# Substitutions in a nanobody directed at a Fictibacillus HPr domain-containing protein

The target was an HPr domain-containing protein from Fictibacillus.

Target sequence: MKNISSRSYSANGKITAAKAMSILKTAHKYKNKVFISREGMTLPAQQLASLVSFFLTLKEGESFLVIAEGRDADAFLDHLHHQFQ

Starting nanobody, numbered sequentially along the chain: QVQLQESGGGLVQAGGSLRLSCAASGSTSSIVIMGWYRQAPGKEREFVAGILRNGYPLYADSVKGRFTISRDNAKNTVYLQMNSLKPEDTAVYYCAVNALVEPRGGGGVLPSKQYWGQGTQVTVSS

The predicted pose of the binder on its target:
Amino acid sequence: MKNISSRSYSANGKITAAKAMSILKTAHKYKNKVFISREGMTLPAQQLASLVSFFLTLKEGESFLVIAEGRDADAFLDHLHHQFQ
Amino acid sequence: QVQLQESGGGLVQAGGSLRLSCAASGSTSSIVIMGWYRQAPGKEREFVAGILRNGYPLYADSVKGRFTISRDNAKNTVYLQMNSLKPEDTAVYYCAVNALVEPRGGGGVLPSKQYWGQGTQVTVSS
């Protein structure tokens, strides 16, 4: 079943370019449409520069959503959950 | 828990319009996405449109430009304006919401749960 699902994450410490690359590679592997979102800003997780810019402007403790749309949306989000623990 | 009430389905000629409504009640403060799925006979249920709490819309490619999703946060209600309807839009349309749930033991990541309405039939005649 194609689905749209989400997880909320807190910006606890630095989100590095390596983590942004991991999100991008994981999203590509699962063939989902993936978006990241926070108050006032939503963008597709398609290009590393955009993801890095998103994370560089996050405030400490600010929450953001990762949203996935596709057949494997929940599996992608579960995998990503382990990467951010 | 979240309860959903859909309305606005019916029969319409090709090229016509319908507006679907879905009101959410119960534990609504954690809803982050409201939207619509549809299921035609013999097919899997598929995503149609969703709208984030901040108003950002998401659309399936097959409905872009024809459907418009909106939400009223004060009423916890999502709307789907369906224009230029085609016979292939015929389906049962389900309201769905995605809500964050608090995990046991806390942590920096909140999982989500999907809640479903009972569905409303949309039939587009040629």

All structures and binding effects described here, however plausible, were computed and not measured.

## L52F

The first variant enlarged Leu52 in the nanobody's CDR2, which rested against target Ile67, to phenylalanine. The substitution was predicted to be damaging, and the starting design remained the current lead. The variant could not be placed reliably on the target, possibly because a rigid ring did not fit the space that leucine occupied.

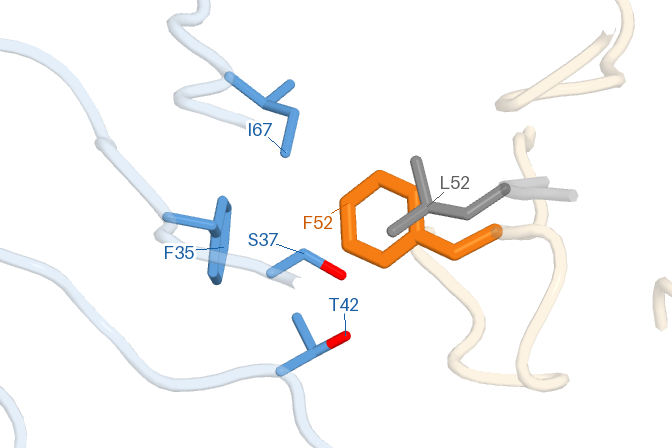
L52F near target Phe35, Ser37, Thr42 and Ile67, with the old side chain gray, the new one orange and target residues blue. Here and below, any dashes link polar atoms that lie close in one sampled model; the text follows the consensus of the predictions, so the two can differ.

## N98Y

Asn98 in CDR3, which formed a hydrogen bond with target Ser6, was replaced by tyrosine. Predicted affinity fell, and no dependable binding mode emerged. A bulky aromatic side chain may have been unable to bring its polar group into position against this serine-rich strand.

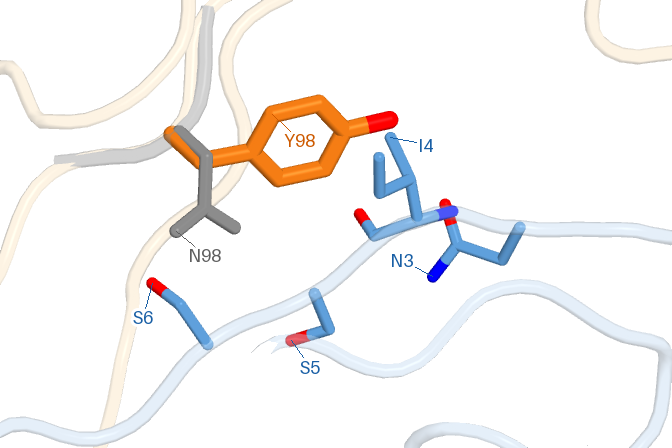
N98Y, superimposed on the earlier pose, beside target Asn3, Ile4, Ser5 and Ser6.

## I33V

In CDR1, Ile33 touched two target isoleucines, Ile4 and Ile67. Shortening it to valine was predicted to be damaging and left the complex uncertain. Valine retains the branched shape but has one carbon fewer, which may have loosened the packing on this hydrophobic patch.

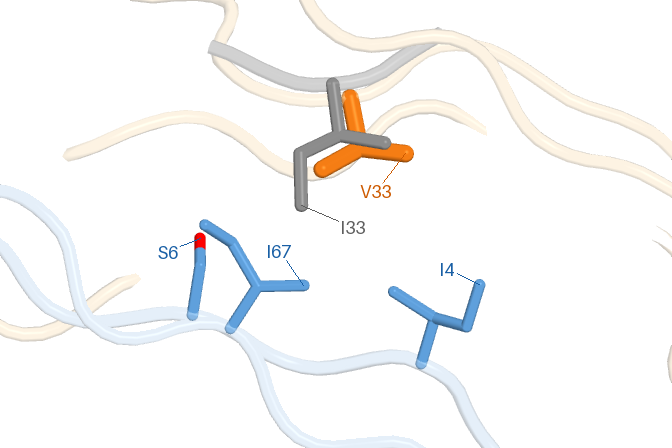
I33V with target Ile4, Ser6 and Ile67.

## L58V, L100V and L110Y

Three nanobody leucines changed together. Leu58 in CDR2 contacted target Ile4 and Phe35, while Leu100 and Leu110 in CDR3 both lay against target Ser8, with Leu110 also pairing with its backbone. Predicted affinity fell, and the variant had no trustworthy pose. The shorter valines may have lost packing, or the tyrosine may have been awkward to accommodate, but these effects could not be separated.

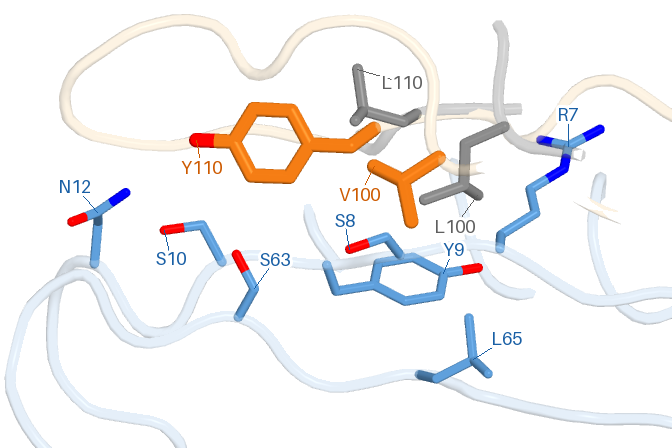
L110Y and L100V near target Arg7, Ser8, Tyr9, Ser10 and Leu65.

## L110M

Leu110, with its side-chain and backbone contacts to target Ser8, was next changed alone to methionine. This was predicted to be tolerated, and the current lead was kept. Met110 lost the packing but preserved the backbone hydrogen bond, suggesting that the main chain mattered more here. Elsewhere, nanobody Asn98 switched its hydrogen bond from target Ser6 to the Ile4 backbone, nanobody Asn54 bonded to target Ser37, and nanobody Val109 reached target Arg7.

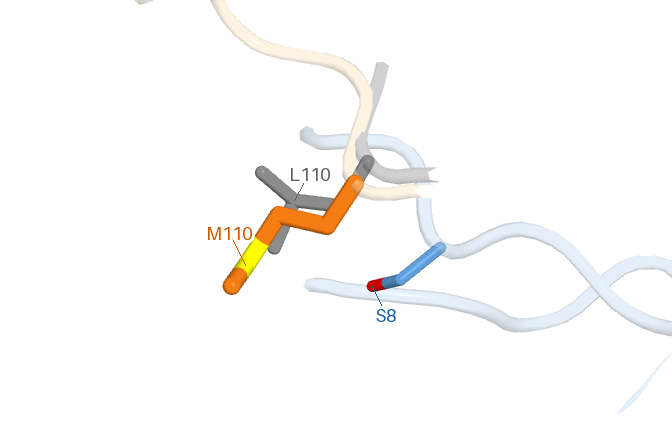
L110M beside target Ser8.

## Y56Q

Glutamine took the place of Tyr56, a CDR2 residue lying against target Thr42. The predicted affinity dropped, with no reliable arrangement of the two proteins. A flexible, polar side chain was probably a poor replacement for the broad packing face of the ring.

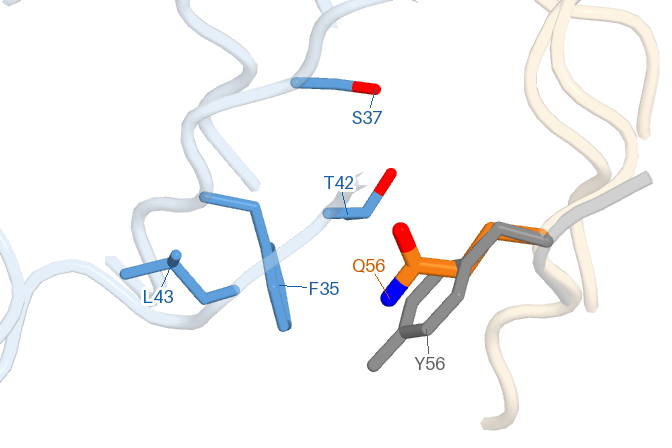
Y56Q, overlaid on the earlier pose, with target Phe35, Ser37, Thr42 and Leu43.

## N54D

Asn54 in CDR2 was hydrogen-bonded to target Thr42. Its conversion to aspartate was predicted to be damaging, and the binding geometry became uncertain. Although similar in shape, aspartate lacks the amide's hydrogen-bond donor and carries a charge that is costly to bury, and either difference could have been responsible.

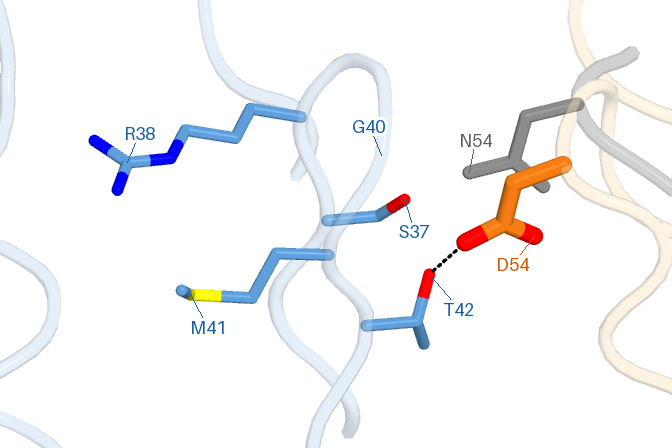
N54D among target Ser37, Arg38, Gly40, Met41 and Thr42.

## L58I

Leu58, packed against target Ile4 and Phe35, was exchanged for its isomer isoleucine. Predicted affinity rose sharply, and this variant became the current lead. Ile58 kept both contacts and added target Glu69. Nanobody Tyr59 also gained a hydrogen bond from its backbone to target Lys33, and nanobody Val109 packed against target Arg7. Moving the branch closer to the backbone may have improved the fit and steadied this stretch of CDR2 without sacrificing hydrophobic volume.

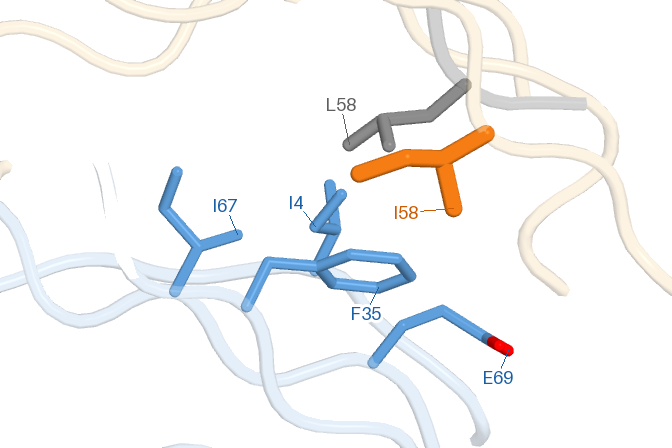
L58I with target Ile4, Phe35, Ile67 and Glu69.

## Y56G

In the current lead, nanobody Tyr56 contacted target Phe35 as well as Thr42. Replacing it with glycine was predicted to be severely damaging, and no credible pose was obtained. Removing the side chain would have eliminated both contacts and may also have made the loop more flexible.

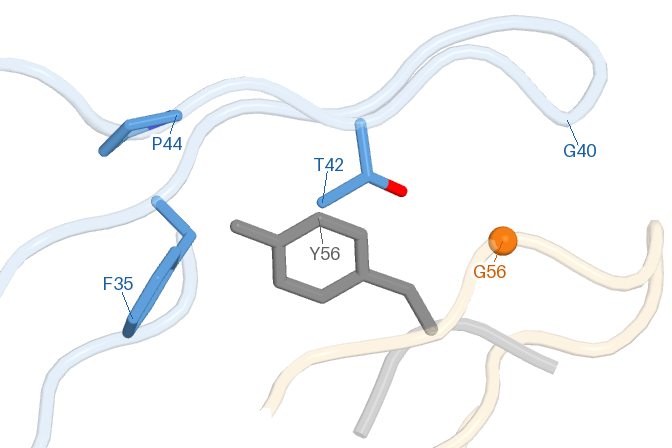
Y56G near target Phe35, Gly40, Thr42 and Pro44.

## N98R

Nanobody Asn98, still bonded to target Ser6, was changed to arginine. The substitution was predicted to be advantageous and was carried forward with L58I in the current lead. Arg98 formed hydrogen bonds with target Ser5 and the Ile4 backbone, and also packed along Ser5. Nanobody Tyr37 gained a bond to target Asn3, although the contacts of nanobody Val109 with target Arg7 and of nanobody Ser112 with target Ser5 were lost. A long, flexible chain ending in several donors plausibly reached the strand in a way that asparagine and tyrosine could not.

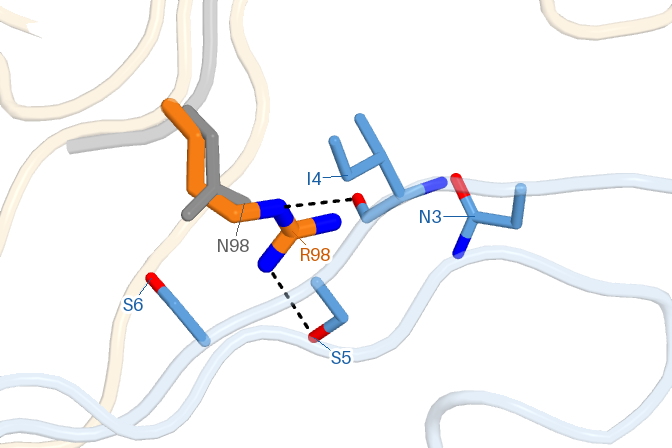
N98R alongside target Asn3, Ile4, Ser5 and Ser6.

## Y56F, R98Q and L110F

This variant altered nanobody Tyr56, which touched target Phe35 and Thr42, Arg98, which engaged target Ile4 and Ser5, and Leu110, which lay along target Ser8. The combination lowered predicted affinity and was not retained. Phe56 kept both contacts, Phe110 kept only the backbone bond, and Gln98 packed on Ser5 while bonding to the Ile4 backbone and to both the backbone and side chain of Ser6. Nanobody Ile33 and Ser112 also gained contacts with target Ile67 and Ser6, respectively. With so much of the interface preserved, the contacts offered no clear explanation for the decline.

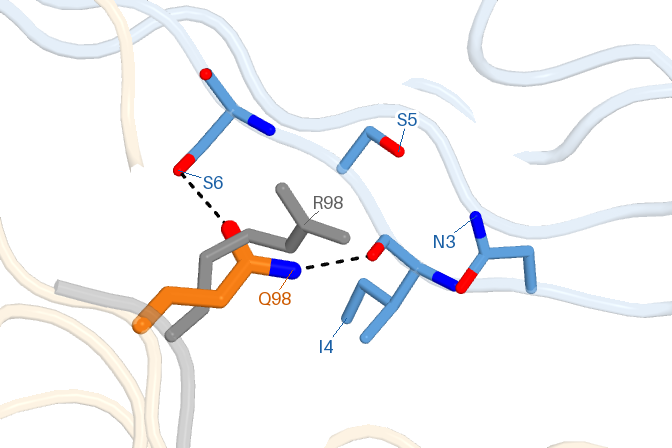
R98Q beside target Asn3, Ile4, Ser5 and Ser6.

## Y56F

Here only the hydroxyl was removed from nanobody Tyr56, the residue spanning target Phe35 and Thr42. Predicted affinity was essentially unchanged, and the current lead stood. Phe56 made the same contacts. Together with the glutamine and glycine variants, this suggested that the ring was the useful feature, and that the preceding decline more likely involved R98Q, L110F or both.

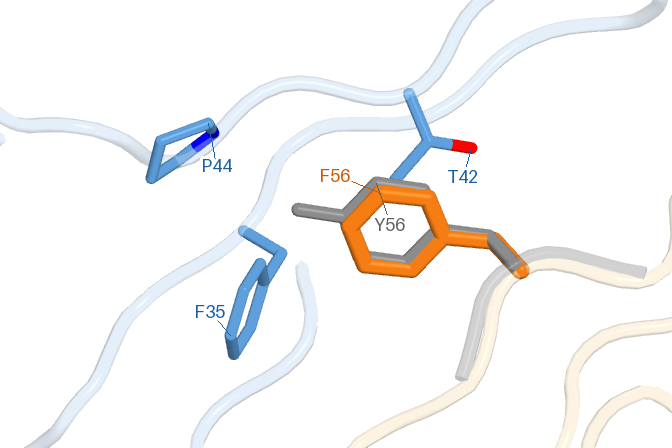
Y56F with target Phe35, Thr42 and Pro44.

## L110S

Nanobody Leu110, which both packed against and bonded to target Ser8, was reduced to serine. The change was predicted to be tolerated, though it did not displace the current lead. As with methionine, the backbone hydrogen bond survived the loss of packing, so the leucine side chain appeared dispensable.

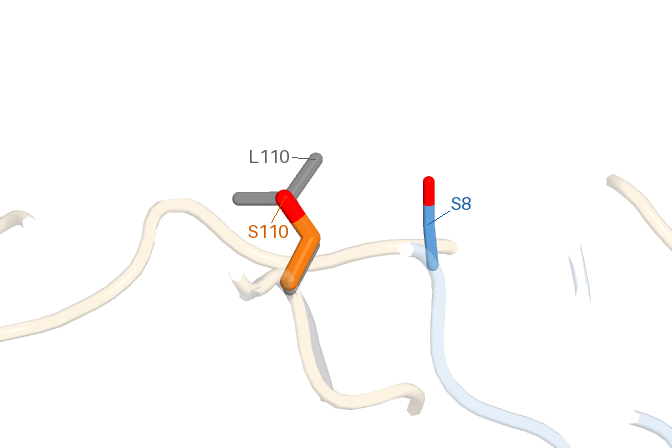
L110S next to target Ser8.

## Y59H

Tyr59 in CDR2, whose backbone bonded to target Lys33, was replaced by histidine. The predicted effect was neutral, leaving the current lead in place. His59 made the same bond, as might be expected for an interaction that did not involve the side chain.

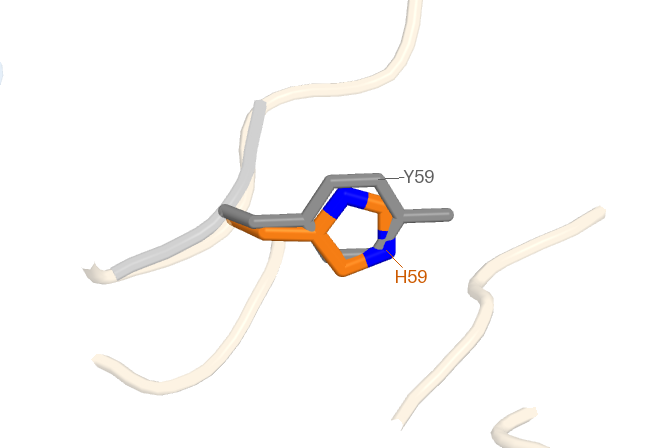
Y59H, with no target residue close enough to be drawn.

## I58L, R98F and V101R

Nanobody Ile58, in contact with target Ile4, Phe35 and Glu69, reverted to leucine. Arg98, bonded to target Ile4 and Ser5, became phenylalanine, and Val101 in CDR3, which had no persistent target contact, became arginine. Predicted affinity fell steeply, and the complex could not be modelled with confidence. The variant gave up both earlier gains, and phenylalanine has no side-chain hydrogen-bond donor, but the share of each substitution remained unknown.

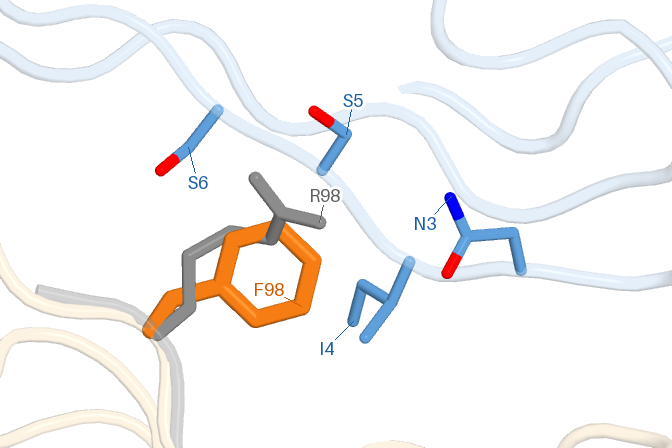
R98F, superimposed on the earlier pose, near target Asn3, Ile4, Ser5 and Ser6.

## G107S, L110S and P111D

Three substitutions fell within CDR3. Gly107 had no stable contact with the target, Leu110 lay along target Ser8, and Pro111 only grazed target Ser6 and Arg7. Together they were predicted to be advantageous, and the variant became the current lead. Asp111 formed a salt bridge with Arg7, Ser110 maintained the backbone bond to Ser8, and Ser107 made no lasting contact. Nanobody Val109 regained its packing on Arg7, and nanobody Ser112 added a bond to Ser6. Since L110S alone had been neutral, the salt bridge was an attractive explanation, although neither P111D nor G107S was examined separately.

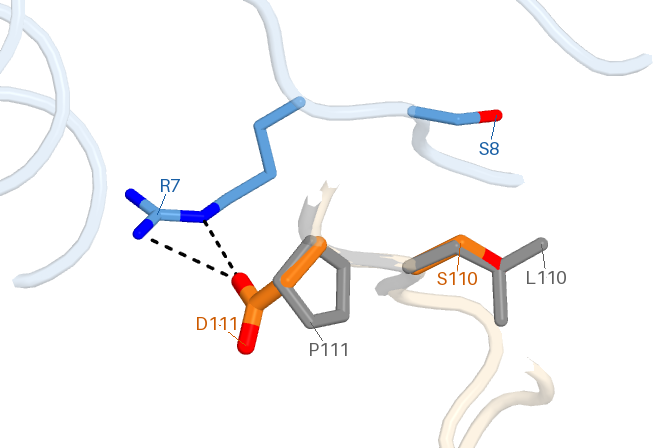
L110S and P111D beside target Arg7 and Ser8.

## The resulting design and the target's preferences

The best design overall carried L58I, N98R, G107S, L110S and P111D. Its predicted affinity was far higher than that of the starting nanobody, and its interface was modelled with confidence.

Final sequence: QVQLQESGGGLVQAGGSLRLSCAASGSTSSIVIMGWYRQAPGKEREFVAGILRNGYPIYADSVKGRFTISRDNAKNTVYLQMNSLKPEDTAVYYCAVRALVEPRGGSGVSDSKQYWGQGTQVTVSS

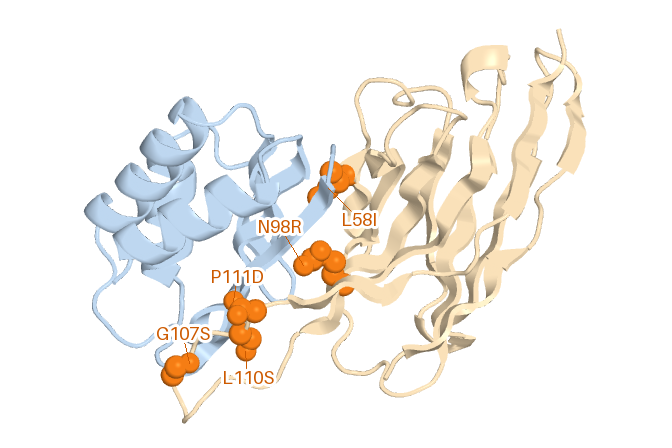
The final complex, with the target pale blue, the nanobody pale orange and the side chains that differ from the start shown as orange spheres.

On the sheet surface formed by target Ile4, Phe35, Thr42 and Ile67, the predictions favored closely fitted hydrophobic side chains: isoleucine at nanobody positions 33 and 58, leucine at 52, and tyrosine or phenylalanine at 56. At position 54, asparagine was preferred to aspartate beside target Thr42. Nanobody Tyr37 and Phe47 also engaged the target's N-terminal residues, while nanobody Glu44 and Asp61 formed salt bridges with target Arg71 and Lys33, but these framework positions were never varied.

Along the target strand from Ser5 to Ser10, the predictions favored polar recognition and backbone pairing. Arginine was the preferred residue at nanobody position 98, and an aspartate at 111, facing target Arg7, was supported as part of a combination. Nanobody positions 59 and 110 acted mainly through their backbones, accepting histidine at 59 and methionine or serine at 110.

The predictions argued against shortening nanobody Ile33, enlarging Leu52 to a ring, placing a negative charge at 54, removing the ring at 56, or introducing an aromatic side chain at 98. Aromatic residues at 110 and valine at 58 or 100 appeared only in unfavorable combinations, so the case against them was weaker.